An arginine projects from a helix of the target, a bacterial acyl-CoA thioesterase, into the face of a 94-residue minibinder. Two leucines and a methionine of the binder lie against it, and two glutamates pair with its charge. Nearby, a binder strand runs along a target strand, joined by backbone hydrogen bonds.

The target sequence is: MVGQQFVHRTEVRVRFGDTDPYGIVYFVSYFRYCHRAIEEYLRALGLKPEETFRNVGEGFGLPIVEAQCRFLRPARYGDLLVVETRIQELRPRALIFAFEFFPTGGQDLLARGTANLVAINRQWQAIEIPARVRQILTQTAGKPGNG

The starting binder is: SVFSEKTKKYIVNTSAAALAQPGGFAALLGKNIKLPAFLYLKRAEKDLLELMLYVAKELKEKFEKKGDSKENKKIVEFLKKNIKETEKELKELN

The predicted pose of the binder on its target:
Amino acid sequence: MVGQQFVHRTEVRVRFGDTDPYGIVYFVSYFRYCHRAIEEYLRALGLKPEETFRNVGEGFGLPIVEAQCRFLRPARYGDLLVVETRIQELRPRALIFAFEFFPTGGQDLLARGTANLVAINRQWQAIEIPARVRQILTQTAGKPGNG
Amino acid sequence: SVFSEKTKKYIVNTSAAALAQPGGFAALLGKNIKLPAFLYLKRAEKDLLELMLYVAKELKEKFEKKGDSKENKKIVEFLKKNIKETEKELKELN
């Protein structure tokens, strides 16, 4: 049932500024990679990230309200990584992305994480995800991944 | 800042504890780290770089206060370079 979830692949080069003194990727850097992966996921669906995280004209936002990551194997300065991103769950008011990090050309899972996005109005109250956005997000549920 | 003071303190303390151990951030392998709620993100890349810059400056101060051991000096010199690189990245986004 893998064809129910679109999986987007984002390549990331580990830069010096992403690492600690031993060349090991700093854990905050994984959240930067996750955010970039969400932006690319949204663009692949035809959504503009800058209008999806906050849309002034339609009066909604879809901020990240929580992210988490579990670190399994080290990544190092200079590594080329692939971040595989999918929608783990689409709720009426929330969108949960899941991420898996691999070395390019490899199968060793380096890390896995999630990001929880919640739809809000101008008063920071939870609302249903706008129908236009939900429809685009749900169109990927039956599509094979080809990114 | 889009990150609460509690979130920033958590990230600084977690980072400092890991850097104080041999192997640096490899000490966090097997652990699950949560980044508490972003209140609102207009541009998360900038916001996360600002968090990294804040954390790097706080860590540099902490390790400067721990004394002039060879290990602490090495960490401080790394953080100086990291701060400079992060400031450059922020400037390039603006």

All structures and binding changes here are computational predictions rather than experimental observations. Each design is made from, and compared with, the best binder so far, called the parent sequence.

The first replacement is N32D, in the binder's strand, where Asn32 hydrogen-bonds to target Gln68. It would seem that N32D leaves predicted affinity about where it was. The aspartate keeps that bond and adds a salt bridge to target Arg70, whose benefit may be offset by the cost of drawing both charges out of water. The parent sequence stands.

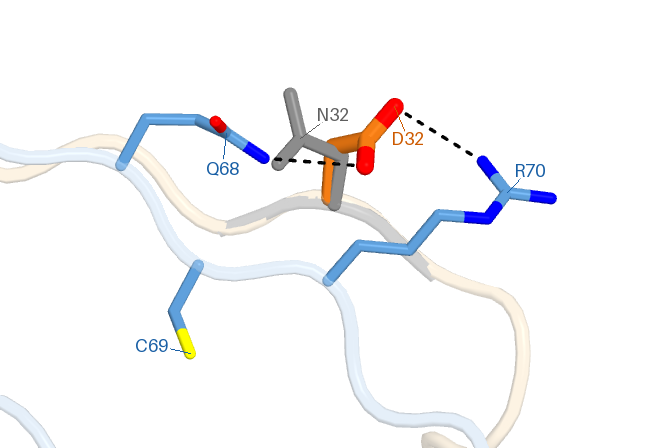
N32D, with the old side chain in gray, the new one in orange, and target Gln68, Cys69 and Arg70 in blue. Dashes in these pictures mark polar contacts in a single prediction; the text goes by what most predictions agree on, which may be fewer bonds.

L39K changes a loop leucine that only grazes target Pro63 and Trp124. Predicted binding with L39K worsens sharply, and the leucine stays. The complex cannot be modelled reliably, so no new contacts explain the loss. One possibility is that the leucine helps to shape its own loop.

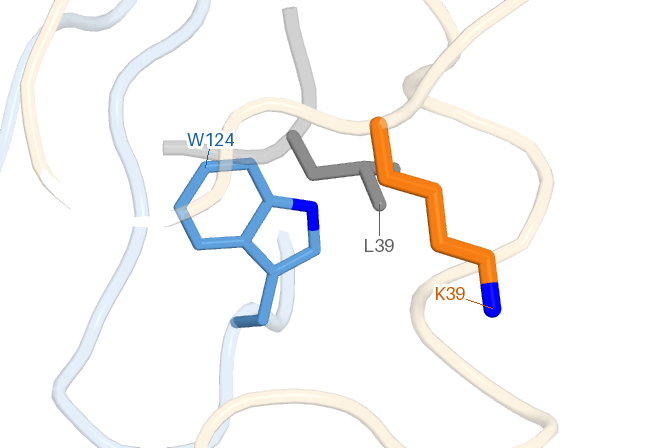
L39K beside target Trp124.

In the binder's third helix, F78Y adds a hydroxyl to a ring resting against target Phe16, Thr19, Asp20 and Pro21. The computed change in binding is negligible. Tyrosine preserves the packing and hydrogen-bonds to Thr19 and to the backbone of Thr19 and Asp20. These bonds probably just replace bonds to water, and Phe78 is retained.

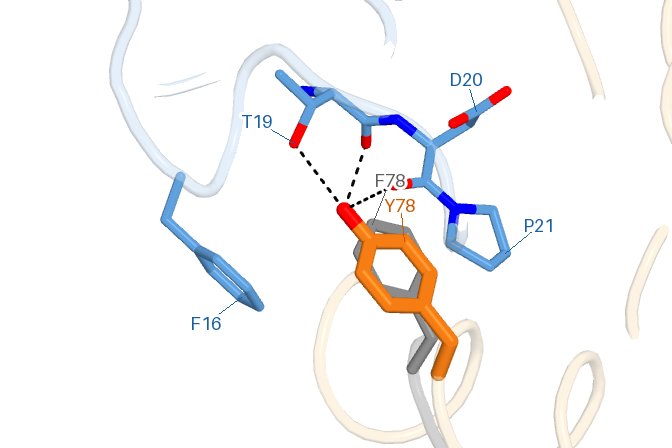
F78Y among target Phe16, Thr19, Asp20 and Pro21.

L51Y enlarges a residue of the second helix that is in light contact with target Val28. The predicted verdict on L51Y is greatly reduced binding, and it is set aside. No trustworthy arrangement of the two proteins emerges. A rigid aromatic ring may fit poorly in the leucine's space, though this is conjecture.

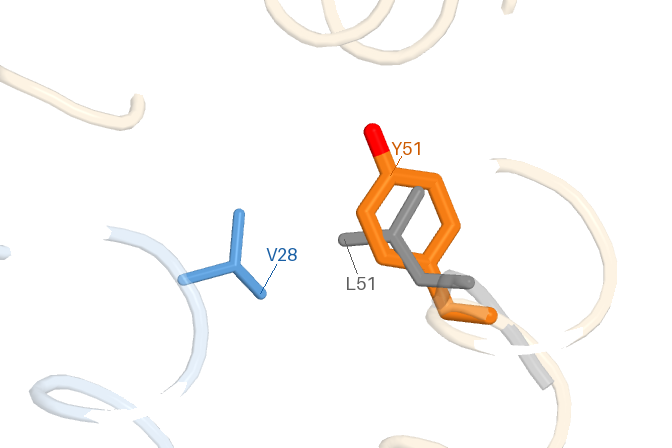
L51Y next to target Val28.

G23W puts tryptophan in place of a loop glycine at the fringe of target Asp20, Tyr22 and Ile24. Modelled affinity appears to remain much as it was. The tryptophan engages those residues no more than the glycine does, which suggests that little of its large surface is buried against the target. The parent sequence keeps Gly23.

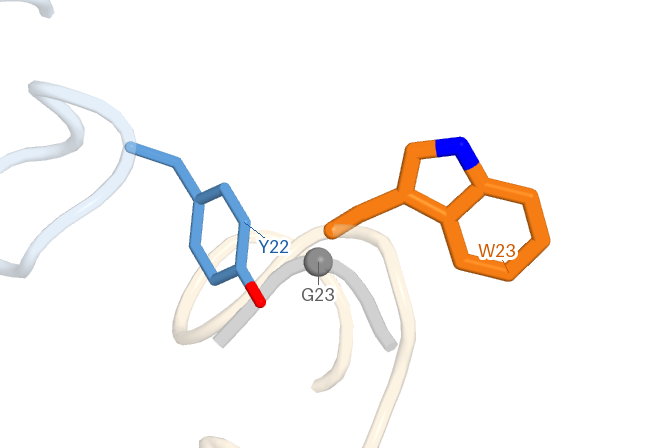
G23W with target Tyr22.

K34D reverses the charge of a strand residue that lies against target Gln68. Binding with K34D is predicted to hold, and the replacement is not adopted. The aspartate sits near the like charge of target Glu66, while binder Leu41 gains contact with target His35. The two effects may cancel, or water may screen the repulsion.

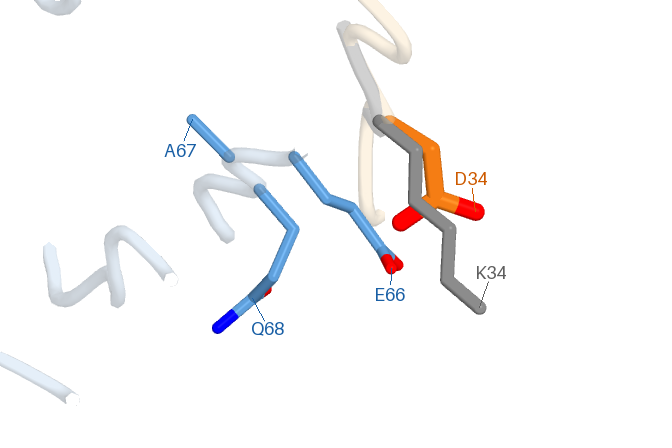
K34D opposite target Glu66, Ala67 and Gln68.

L48R acts on the second helix, where the leucine leans on target Phe31 and on Arg32, the arginine introduced above. The predicted change for L48R is a decrease in binding. The new side chain still meets Arg32 but no longer packs against Phe31. Trading a hydrophobic contact for two neighboring positive charges is the likely cost, and Leu48 remains.

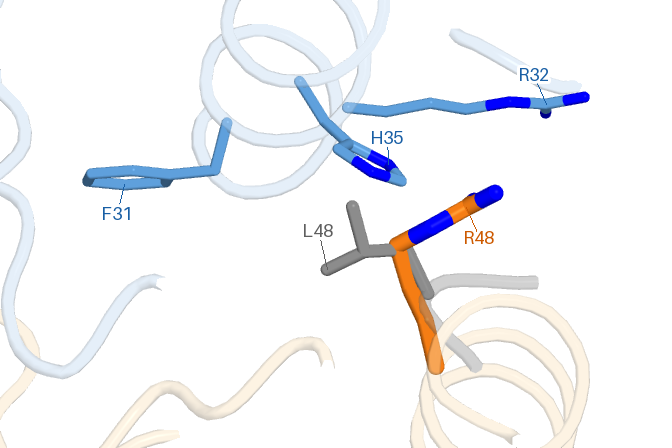
L48R with target Phe31, Arg32 and His35.

L41V shortens a loop residue that contacts target Ile64. The computed verdict is essentially unchanged binding. Valine settles instead against target Pro49, Glu50 and Phe53, apparently exchanging one patch for another of similar worth. The parent sequence is unaltered.

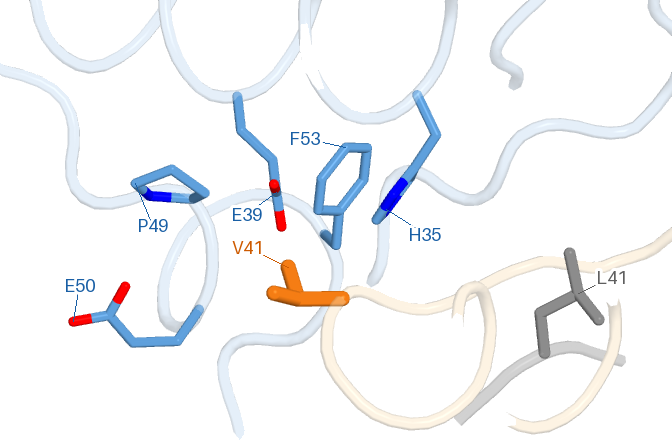
L41V, with the old binder laid onto the new pose, near target His35, Glu39, Pro49, Glu50 and Phe53.

In the same loop, F38V removes an aromatic ring that also rests on target Ile64. It would seem that F38V leaves predicted affinity higher, and this design becomes the parent sequence. The valine lies against target Pro63. A compact, branched side chain may let the loop seat better, although the exchange of contacts alone does not establish this.

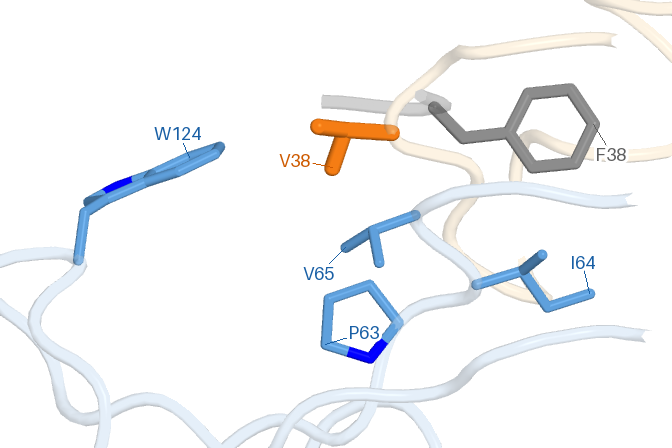
F38V with target Pro63, Ile64, Val65 and Trp124.

P36N replaces a proline at the end of the binder's strand, where it brushes target Val65 and Glu66. Computed binding with P36N holds steady. Asparagine makes equally slight contact, while binder Lys34 gains packing and a salt bridge with Glu66. That pairing evidently brings no net benefit here, and the parent sequence still carries only F38V.

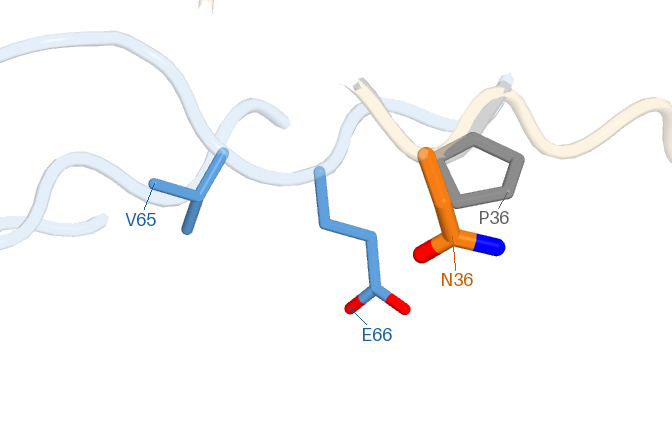
P36N beside target Val65 and Glu66.

L29D alters the loop before the strand, where the leucine spreads across target Phe71, Leu72, Arg73 and Pro74. The expected change is a loss of affinity, so Leu29 stays. Aspartate scarcely reaches this patch and forms no salt bridge with Arg73. Binder Ala26 picks up Pro74, and binder Leu19 leaves target Asp20. Despite its arginine, the patch seems to need nonpolar cover.

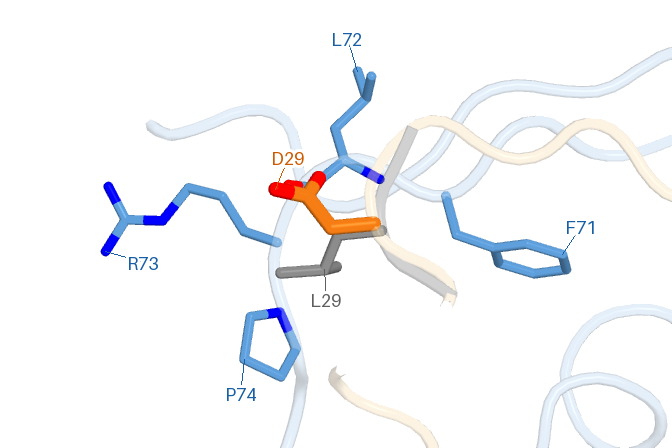
L29D with target Phe71, Leu72, Arg73 and Pro74.

A44R lengthens a residue of the second helix that sits against target His35. The modelled verdict on A44R is reduced binding, and alanine is kept. Arginine maintains the His35 contact, and binder Lys34 and Tyr40 gain contacts with target Glu66 and Phe53, respectively. However, binder Leu48 loses target Phe31, and Leu19 again loses Asp20. The added bulk plausibly nudges the helix out of place.

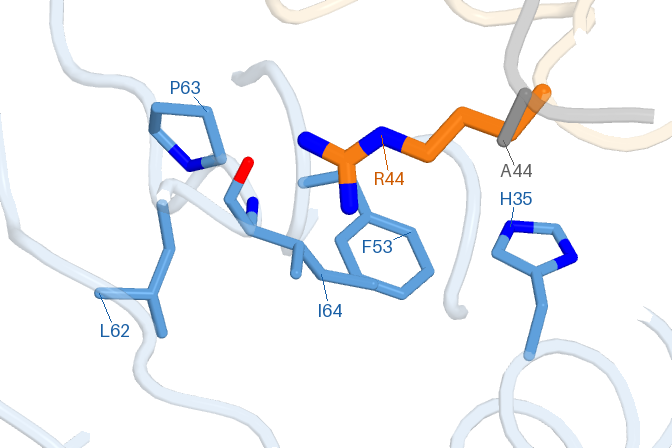
A44R among target His35, Phe53, Leu62, Pro63 and Ile64.

F25P replaces a loop phenylalanine that nestles against target Asp20, Ile24 and Tyr26 and hydrogen-bonds through its backbone to Asp20. Predicted affinity comes out lower, and the parent sequence stands. Proline keeps only the Ile24 contact, while binder Leu19 and Leu29 part from target Asp20 and Pro74, respectively. Proline has neither an amide hydrogen to donate nor a broad aromatic face, and either lack could contribute.

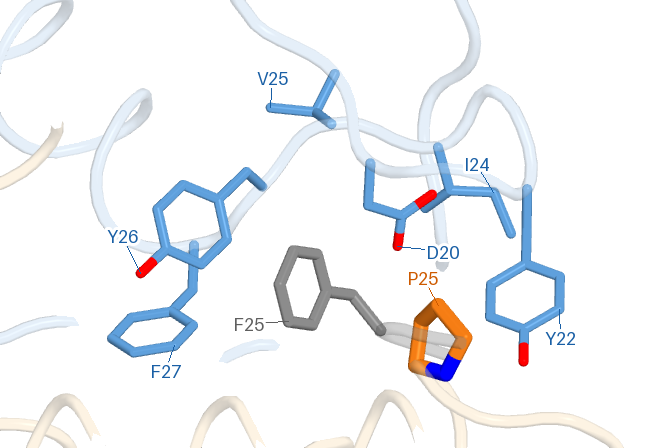
F25P with target Asp20, Tyr22, Ile24, Val25, Tyr26 and Phe27.

K42S removes the charge of a loop lysine that has no persistent target contact in the parent sequence. Predicted binding with K42S improves, making F38V+K42S the new parent sequence. Serine has no lasting partner either, so direct contacts do not explain the gain. In the starting complex the lysine lies near target Arg54, which makes relief of repulsion a possibility.

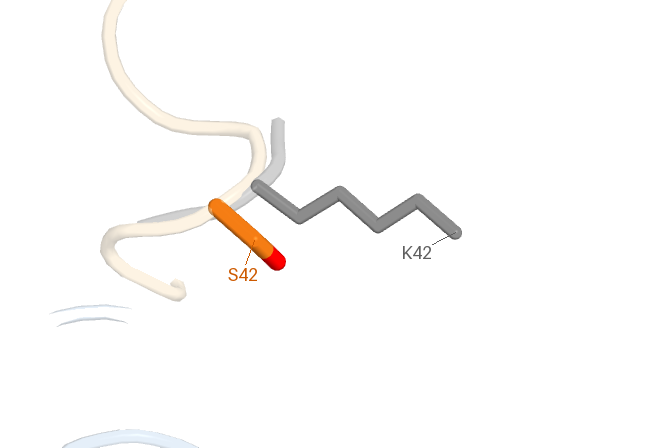
K42S, with no target residue close enough to be drawn.

G24W introduces tryptophan at a loop glycine that lightly touches target Asp20 and Tyr22. The predicted verdict is much weaker binding, and Gly24 is retained. The tryptophan hydrogen-bonds to target Asp20 and packs against it and against Ile24, Tyr26 and Phe27. Meanwhile binder Phe25 gives up its hydrogen bond and packing with Asp20 and turns toward target Phe71, Arg73 and Pro74, and binder Leu19 also loses Asp20. The new contacts seem to come at the price of distorting the loop.

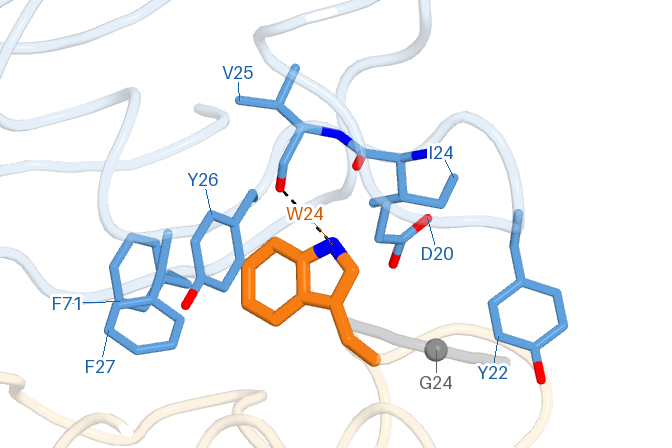
G24W with target Asp20, Tyr22, Ile24, Val25, Tyr26, Phe27 and Phe71.

P36N is now made in F38V+K42S, where the proline again only skims target Val65 and Glu66. It would seem that P36N leaves predicted affinity higher, and it is carried forward. The asparagine remains peripheral, and binder Lys34 again packs against Glu66 and forms a salt bridge with it. Binder Leu19, Tyr40 and Leu41 lose packing against target Asp20, Arg54 and His35, respectively. Because the same salt bridge accompanies the earlier neutral result, it cannot explain the gain alone. The effect appears to depend on Ser42, perhaps through the shape of the intervening loop.

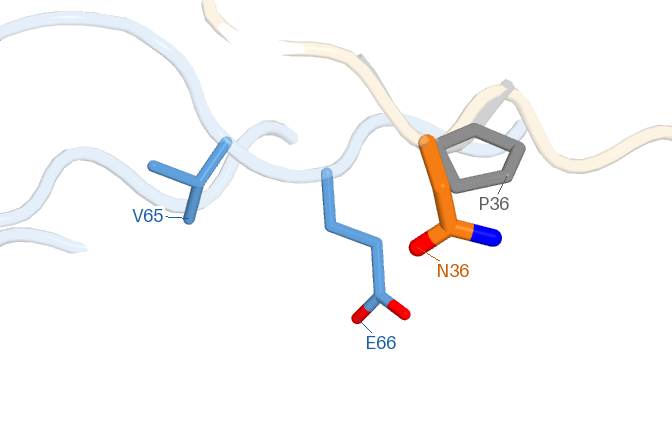
P36N alongside target Val65 and Glu66.

The best design overall is P36N+F38V+K42S, which is predicted to bind far better than the starting binder.

Its sequence is: SVFSEKTKKYIVNTSAAALAQPGGFAALLGKNIKLNAVLYLSRAEKDLLELMLYVAKELKEKFEKKGDSKENKKIVEFLKKNIKETEKELKELN

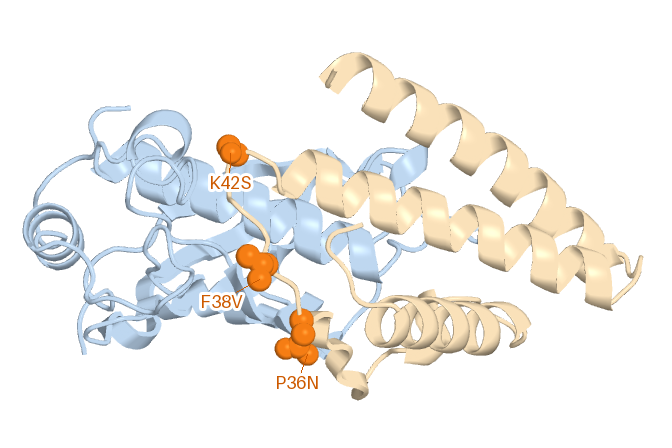
The whole final complex, with the target in pale blue, the binder in pale orange and the side chains that differ from the start as orange spheres.

For this target, the predictions favor a binder whose backbone, from Gly30 to Leu39, hydrogen-bonds along the target strand from Ile64 to Phe71, with nonpolar side chains close by. Binder Ile33, Leu35 and Leu48 cover target Phe31, and binder Leu29 covers target Phe71 through Pro74. Binder Phe25 offers target Asp20 both a ring and a backbone hydrogen bond, and either phenylalanine or tyrosine serves at binder position 78. Target Arg32 is met by the binder's nonpolar Leu48, Leu49 and Met52 and its acidic Glu45 and Glu89.

At the end of the binder's strand and in the following loop, the predictions favor a compact valine at 38, a small neutral serine at 42 and, once that serine is present, asparagine at 36. They disfavor aspartate at 29, lysine at 39, arginine at 44 or 48, proline at 25, and bulky rings at 24 or 51. Leucine is preferred at 39 and 51 and glycine at 24, although all three start with little target contact, and an added hydrogen bond or salt bridge is not by itself a reason to expect tighter binding.